# Antibody changes against a barstar-domain protein

The target is a barstar (barnase inhibitor) domain-containing protein from Hymenobacter.

Target sequence: MALDVYWKNYQTASKLGSIEIDTPLENLLYDFGQQVGFPVDPYGSTRLYPTQWERLIVMADSSGFPTQQLRHIQAAIPADQPQGILILEGD

Starting antibody Fv, with VH and VL each numbered sequentially from its first residue: VH: EVQLQESGPSLVKPSQTLSLTCSVTGDSITNDFWSWIRKFPGNKLEYMGYIGYDGGTGYHPSLKSRISITRDTSKNQHYLQLSSVTTEDTATYYCANLYLGYWGEGTLVTVSA VL: DIVLTQSPATLSVTPGDSVSLSCRASQSVDEFLHWYQQKSHESPRLLIKYATRLHSGIPSRFSGSGSGTDFTLSINSVETEDFGMYFCQQDYVLPYTFGGGTKLEIK

The structures and the effects on binding described here all come from computation, so treat them as reasonable guesses and not as measurements.

## VH Asp27 to Ser, Tyr53 to Leu, Asn97 to Met

What happens when each of the three VH heavy-chain loops takes one change: Asp27 to Ser in CDR-H1, Tyr53 to Leu in CDR-H2 and Asn97 to Met in CDR-H3? The parent, meaning the best design so far, is the starting antibody.

Result: predicted binding is far weaker, and the parent stays. In the parent, VH Asp27 forms a salt bridge with target Arg47. VH Tyr53 lies against target Tyr49, Gln83, Gly84 and Ile85, and its side chain hydrogen-bonds to the backbone of Gly84. VH Asn97 only grazes Arg47. The model finds no reliable placement for the new design, so its contacts can't be read. A likely factor is that Ser has no charge to offer Arg47 and Leu has neither ring nor hydroxyl, but the three changes can't be separated.

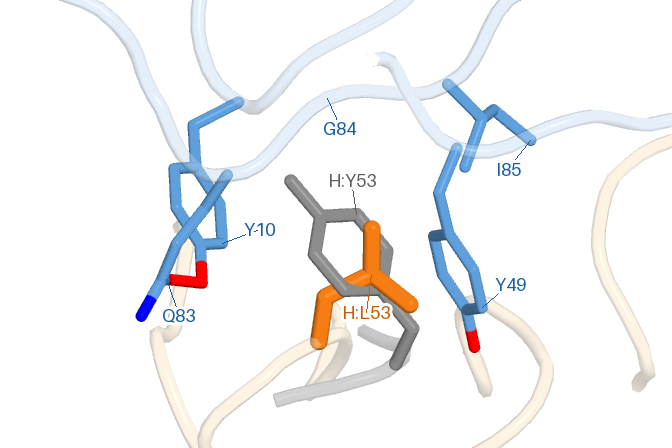
VH Tyr53 to Leu near target Tyr10, Tyr49, Gln83, Gly84 and Ile85, with the old side chain in gray, the new one in orange and the target's residues in blue. In every panel, a dashed line is a polar contact in that particular model; a bond that most other predictions lack is treated as absent in the text.

## VH Tyr53 to Trp, Gly56 to Lys, VL Arg53 to Phe

Would a larger aromatic do better at VH position 53? This design changes Tyr53 to Trp, and also VH Gly56 to Lys in CDR-H2 and VL Arg53 to Phe in CDR-L2.

Result: the modelled interaction gets much weaker, so the parent is still the starting antibody. There, the backbone of VH Gly56 hydrogen-bonds to target Tyr10, while VL Arg53 packs against target Glu89 and Asp4 and forms salt bridges with Asp4 and Asp91. No dependable pose emerges for the variant. Phe cannot replace the positive charge that Arg53 brings to an acidic patch, which probably hurts, though the share of each change is unknown.

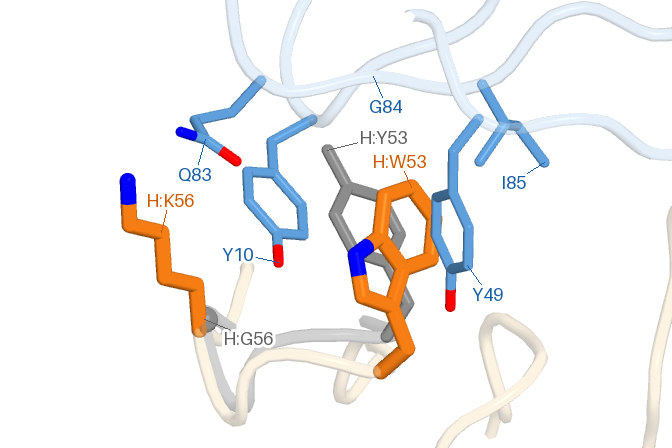
VH Tyr53 to Trp and Gly56 to Lys, laid onto the earlier design's pose, near target Tyr10, Tyr49, Gln83, Gly84 and Ile85.

## VH Ile29 to Val, Phe33 to Tyr, Tyr99 to Phe

Can a hydroxyl be worth adding in one place and removing in another? Here VH Phe33 in CDR-H1 goes to Tyr and VH Tyr99 in CDR-H3 goes to Phe, along with VH Ile29 to Val in CDR-H1.

Result: the design is predicted to bind more tightly, and it becomes the parent with all three changes. Position 29 has no steady target contact before or after. Position 33 had packed on target Lys8, Asn9, Tyr10 and Ile85; as Tyr it keeps Asn9 and Tyr10. Position 99 gives up packing on Ile87 and a hydrogen bond to Glu89, and as Phe it packs on Lys8, Tyr10 and Ile85. VH Asp54 loses its contacts with Tyr10, while VL Tyr50 gains a hydrogen bond to Lys8. Perhaps the less polar Phe suits its new, partly greasy surroundings, but the gain belongs to the set.

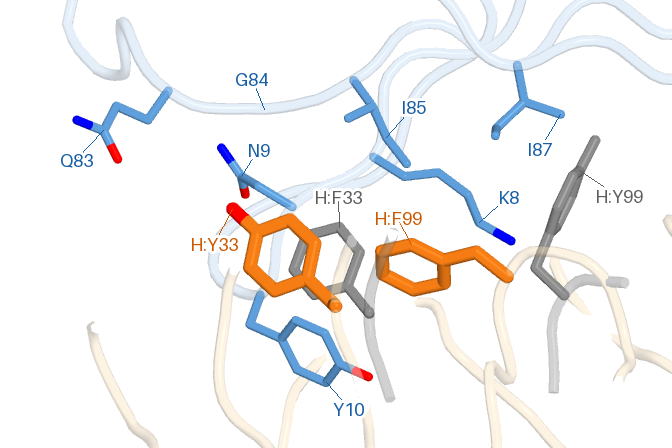
VH Tyr99 to Phe and Phe33 to Tyr near target Lys8, Asn9, Tyr10, Gln83, Gly84, Ile85 and Ile87.

## VH Asp32 to Gly, Tyr33 to Phe, Phe99 to Trp

If Phe serves at VH 99, does Trp serve too? This design makes that change, returns VH Tyr33 to Phe, and turns VH Asp32 in CDR-H1 into Gly.

Result: predicted binding is far weaker; the parent is unchanged. VH Asp32 had packed on target Arg47 and formed a salt bridge with it. VH Tyr33 had touched Asn9 and Tyr10, and VH Phe99 had covered Lys8, Tyr10 and Ile85. The model is not confident where the new design sits. Losing the negative charge opposite Arg47 is a reasonable suspect, but only one of three.

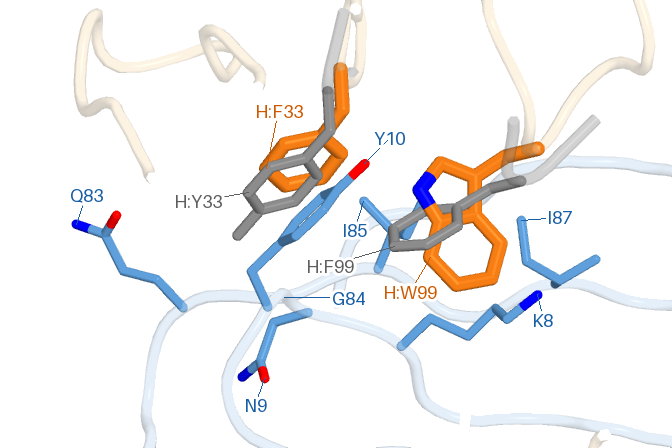
VH Phe99 to Trp and Tyr33 to Phe, laid onto the earlier design's pose, near target Lys8, Asn9, Tyr10, Gln83, Gly84, Ile85 and Ile87.

## VL Tyr50 to Asp, Leu94 to Ile

How does the light chain respond when VL Tyr50 in CDR-L2 becomes Asp and VL Leu94 in CDR-L3 becomes Ile?

Result: the design is predicted to bind much more weakly, and the parent holds. VL Tyr50 had packed on target Tyr6, Lys8 and Glu89 and hydrogen-bonded to Lys8; VL Leu94 had packed on Tyr10. Neither residue has a trustworthy position afterwards. Asp lacks the aromatic ring and puts a negative charge near Glu89, which may be costly. The part played by Ile94 can't be told from this pair.

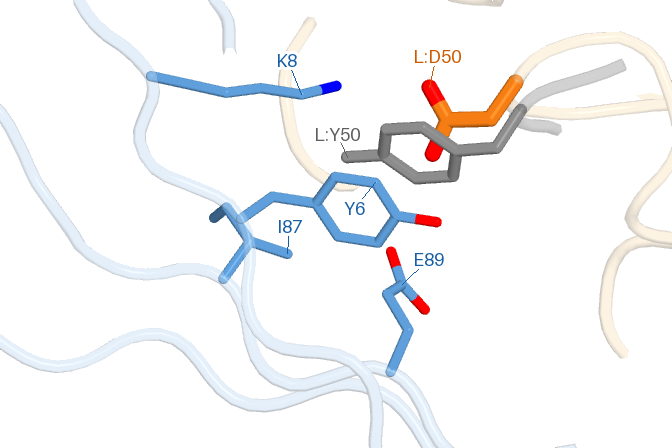
VL Tyr50 to Asp near target Tyr6, Lys8, Ile87 and Glu89.

## VL Tyr92 to Lys

What does a single change do at a residue that makes little contact? VL Tyr92, in CDR-L3, becomes Lys.

Result: the modelled interaction gets much weaker, and this time one change carries all the blame. The parent remains. VL Tyr92 had made only slight contact with target Thr12 and Ala13, and the variant yields no reliable pose. Swapping an aromatic ring for a flexible charged chain may disturb the loop, but the recorded contacts don't explain so large a loss.

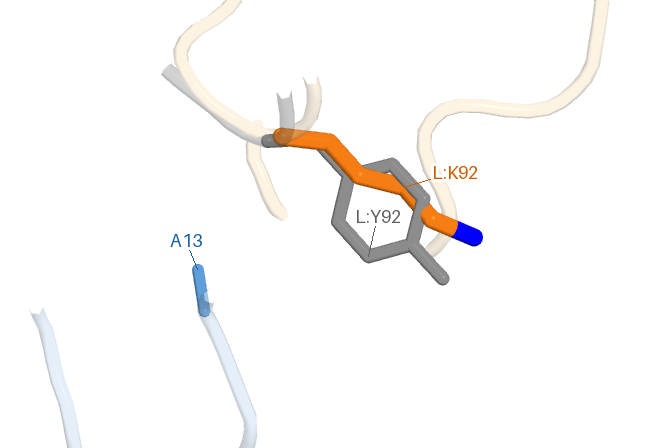
VL Tyr92 to Lys, laid onto the earlier design's pose, near target Ala13.

## VH Asp27 to Trp, VL Arg53 to Asn

Can bulk at one position and polarity at another stand in for charge? VH Asp27 becomes Trp and VL Arg53 becomes Asn.

Result: no, predicted binding is far weaker, and the parent is kept. The two old residues had formed salt bridges at separate places, VH Asp27 with target Arg47 and VL Arg53 with target Asp4 and Asp91. The new residues have no dependable placement. Since Trp and Asn are both uncharged, lost charge pairing is the simplest inference, with the two contributions left unseparated.

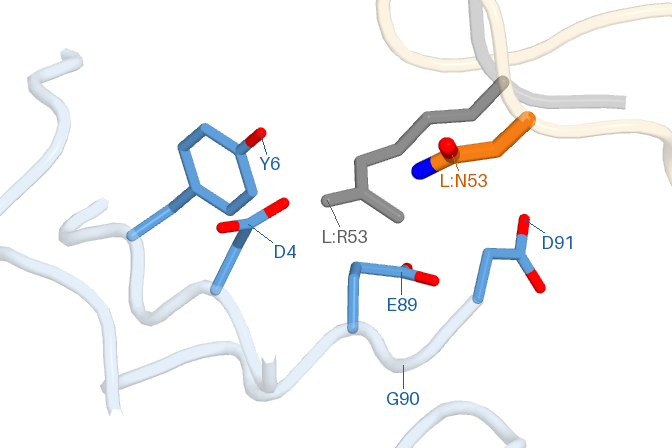
VL Arg53 to Asn near target Asp4, Tyr6, Glu89, Gly90 and Asp91.

## VL Lys49 to His, Leu94 to Ile

Is His an adequate substitute for Lys? VL Lys49, a framework residue beside CDR-L2, becomes His, and VL Leu94 again becomes Ile.

Result: the design is predicted to bind far more weakly, leaving the parent in place. VL Lys49 had formed a salt bridge with target Glu89, packed on it, and hydrogen-bonded to target Ser45. VL Leu94 had packed on Tyr10. The variant gives no confident arrangement. His is shorter than Lys and often uncharged near neutral pH, so it may pair poorly with Glu89; Ile94 could also contribute.

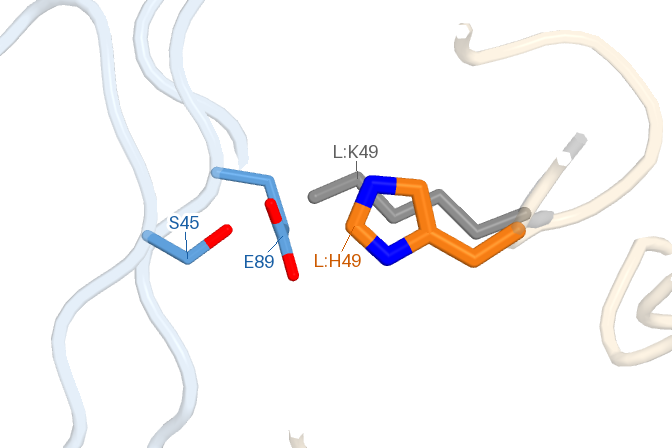
VL Lys49 to His near target Ser45 and Glu89.

## VL Val93 to Ile, Leu94 to Gly

What if VL Leu94 loses its side chain altogether? It becomes Gly, while its CDR-L3 neighbor Val93 becomes Ile.

Result: predicted binding is far stronger. This design is the new parent, adding both changes to the three already carried. VL Leu94 had packed on target Tyr10; Gly94 instead forms backbone-to-backbone hydrogen bonds with Tyr10 and Gln11. Ile93 only brushes those two residues. VL Tyr92 gains a backbone-to-backbone hydrogen bond with Ala13, and VL Asp91 now packs on Lys8. VH Asn31 loses its backbone bonds to Arg47 and Tyr49. With no side chain, Gly probably lets the loop's backbone approach the target, though Ile93 may share the credit.

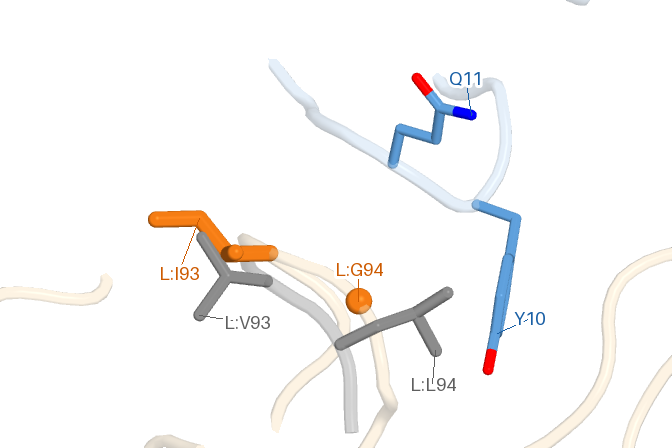
VL Leu94 to Gly and Val93 to Ile near target Tyr10 and Gln11.

## VH Asp54 to Asn, Phe99 to Trp

Does Trp at VH 99 fare differently in the new parent? It is paired with VH Asp54 to Asn, in CDR-H2.

Result: the modelled interaction gets weaker, so the parent stays. Yet Trp99 touches more of the target, packing on Lys8, Tyr10, Ile85 and Ile87 where Phe99 packed on Lys8 and Ile85. Position 54 barely meets Gln83 either way. The losses lie nearby: VH Asp32's backbone bond to Tyr49, VH Tyr33's packing on Asn9, and VH Tyr53's hydrogen bond to the backbone of Gly84. The larger Trp may crowd out its neighbors, but Asn54 is not cleared.

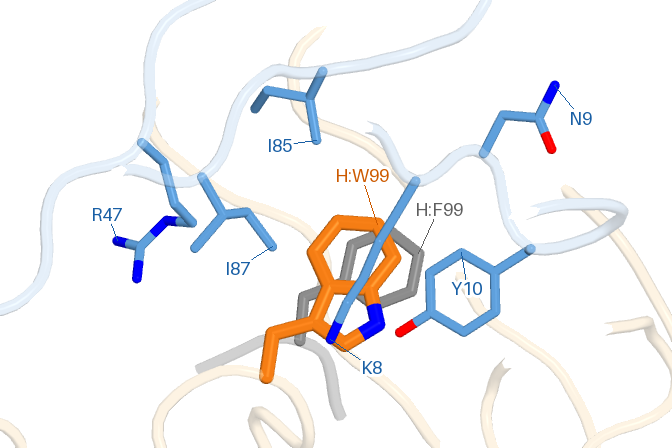
VH Phe99 to Trp near target Lys8, Asn9, Tyr10, Arg47, Ile85 and Ile87.

## VH Asp54 to Thr, Phe99 to Trp, VL Arg53 to Ser

And if Trp99 comes with VH Asp54 to Thr and VL Arg53 to Ser?

Result: predicted binding is far weaker, and the parent is retained. VL Arg53 had formed salt bridges with target Asp4 and Asp91 and packed on Glu89, VH Phe99 had packed on Lys8 and Ile85, and VH Asp54 had made only marginal contact with Gln83. No credible pose replaces them. Ser is small and uncharged, so it can't pair with the acids; that probably matters, alongside whatever the other two changes do.

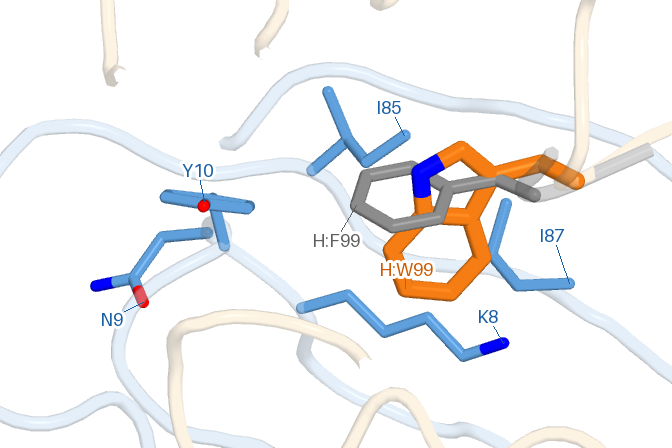
VH Phe99 to Trp, laid onto the earlier design's pose, near target Lys8, Asn9, Tyr10, Ile85 and Ile87.

## VH Asp32 to Ala, Tyr50 to Met

Which matters here, a charge or a ring? VH Asp32 becomes Ala, and VH Tyr50 in CDR-H2 becomes Met.

Result: the design is predicted to bind much more weakly, and the parent stands. Ala32 barely reaches target Arg47 and Tyr49, so the salt bridge to Arg47 and the backbone bond to Tyr49 are gone. Met50 still packs on Tyr10, as Tyr50 did. New backbone bonds from VH Thr30 and Asn31 don't rescue the design. The lost charge at 32 looks the likelier cause, although VH Tyr47 and VL Tyr96 also stop packing on Tyr10, and Met50 could be involved.

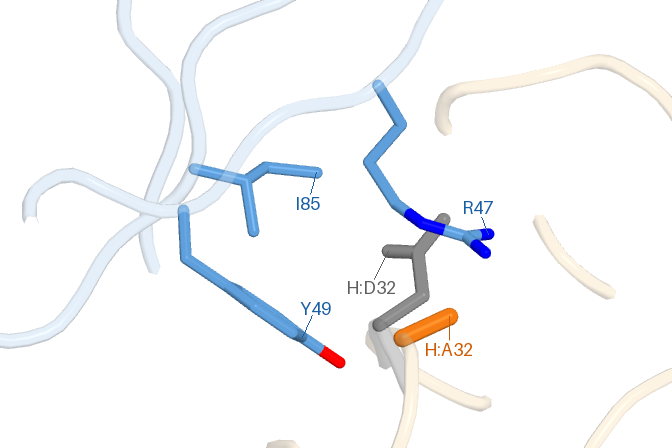
VH Asp32 to Ala near target Arg47, Tyr49 and Ile85.

## VH Asp27 to Tyr, VL Lys49 to Asn, Tyr92 to Phe

Can neutral residues hold two charged positions? VH Asp27 becomes Tyr and VL Lys49 becomes Asn, while VL Tyr92 loses its hydroxyl as Phe.

Result: predicted binding is far weaker, with no change of parent. Tyr27 only skims target Arg47, and Asn49 only skims Glu89, so both salt bridges vanish, as does position 49's hydrogen bond to Ser45. Phe92 keeps the backbone pairing with Ala13 but not the packing. VH Phe99 does gain packing on Ile87, and VH Leu100 on Arg47. Two missing charge pairs are the plainest explanation, though the changes remain unseparated.

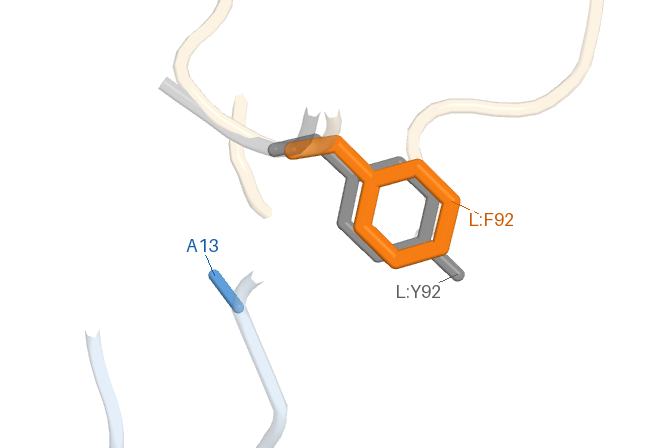
VL Tyr92 to Phe near target Ala13.

## VH Tyr33 to Trp, VL Lys49 to Phe, Tyr92 to Ser

Does more aromatic surface help at VH 33 and VL 49? Tyr33 becomes Trp and Lys49 becomes Phe, with VL Tyr92 to Ser beside them.

Result: the modelled interaction gets much weaker, and the parent survives. Trp33 packs on target Lys8, Asn9 and Tyr10, more than Tyr33 did, but loses a hydrogen bond to the backbone of Gln83. Phe49 still packs on Glu89 without the salt bridge or the bond to Ser45. Ser92 keeps only the backbone pairing with Ala13. VH Tyr53 also loses contacts with Gln83 and Gly84. Added surface apparently doesn't repay the lost polar contacts, whichever change costs most.

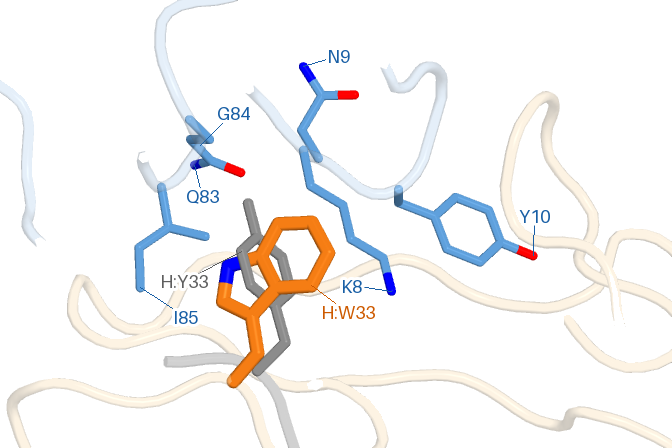
VH Tyr33 to Trp near target Lys8, Asn9, Tyr10, Gln83, Gly84 and Ile85.

## VH Asp27 to Arg, Asn97 to His, VL Lys49 to His

What if the charge at VH 27 is reversed? Asp27 becomes Arg, VH Asn97 becomes His, and VL Lys49 becomes His.

Result: the design is predicted to bind far more weakly, so the parent is kept. VH Asp27 had paired with target Arg47, VL Lys49 with Glu89, and VH Asn97 had hardly met Arg47. The model settles on no clear pose. Arg facing Arg47 should repel it, a sensible but unisolated reason.

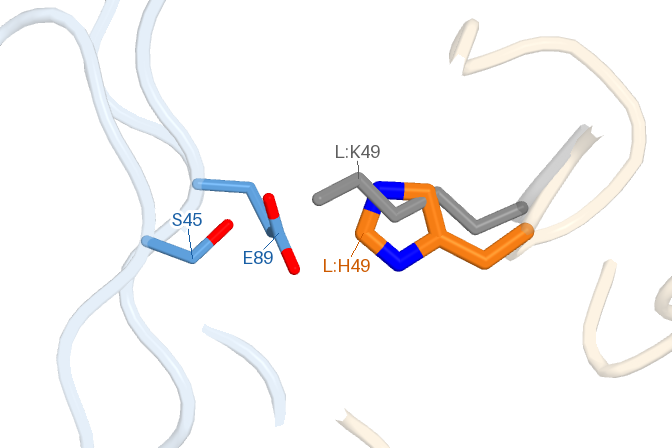
VL Lys49 to His, laid onto the earlier design's pose, near target Ser45 and Glu89.

## VH Leu100 to Phe

Can one aromatic ring improve the end of CDR-H3? VH Leu100 becomes Phe, alone.

Result: predicted binding is stronger, and the credit belongs to this change. It joins the five already carried. Leu100 had only skimmed target Arg47 and Ile87; Phe100 packs on Ser45, Thr46, Arg47 and Ile87. VH Phe99 also gains packing on Ile87, and VH Ser35 on Tyr10. The larger, flat ring probably covers more of this surface than Leu could.

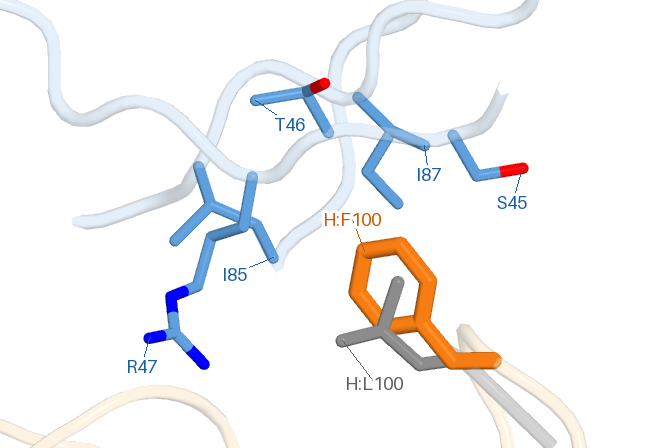
VH Leu100 to Phe near target Ser45, Thr46, Arg47, Ile85 and Ile87.

## The best design

The best design overall is this last one, with VH Ile29 to Val, Phe33 to Tyr, Tyr99 to Phe and Leu100 to Phe, and VL Val93 to Ile and Leu94 to Gly. It is predicted to bind far more tightly than the starting antibody.

Best design, VH and VL: VH: EVQLQESGPSLVKPSQTLSLTCSVTGDSVTNDYWSWIRKFPGNKLEYMGYIGYDGGTGYHPSLKSRISITRDTSKNQHYLQLSSVTTEDTATYYCANLFFGYWGEGTLVTVSA VL: DIVLTQSPATLSVTPGDSVSLSCRASQSVDEFLHWYQQKSHESPRLLIKYATRLHSGIPSRFSGSGSGTDFTLSINSVETEDFGMYFCQQDYIGPYTFGGGTKLEIK

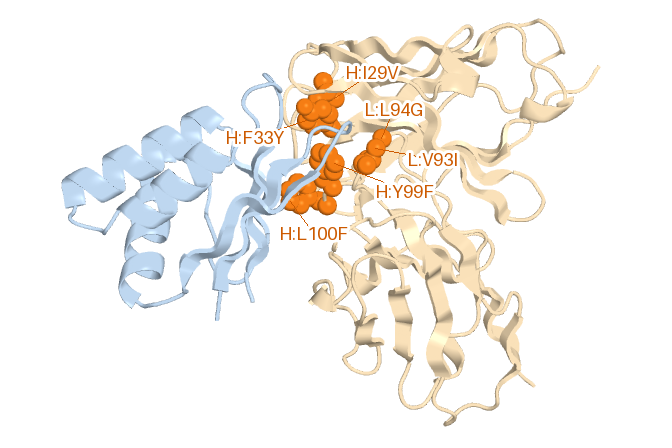
The whole final complex, with the target in pale blue, the binder in pale orange and the side chains that differ from the start as orange spheres.

## What this target wants from a binder

The predictions favor matching charge first. Target Arg47 faces acids at VH 27 and 32, Glu89 faces Lys at VL 49, Asp4 faces Arg at VL 53, and Lys8 faces Asp at VL 91. Every replacement tried at the first four positions came with a much weaker prediction, though always alongside other changes; VL 91 was never varied.

Between these charges, the predictions favor aromatic rings of the right size. Tyr at VH 33 and 53 and Phe at VH 99 cover the surface around Tyr10 and Ile85. Trp at any of the three accompanied a weaker prediction, even where it made more contacts, but never as a lone change. Phe at VH 100 is better supported, having been tested alone.

In CDR-L3, the predictions favor Gly at VL 94, where backbone pairing replaces side-chain packing, with Ile93 possibly helping. They favor keeping Tyr at VL 92, where Lys alone was enough to cause a large predicted loss. What to avoid, then, is neutralizing or reversing a paired charge, and adding bulk merely to gain contact.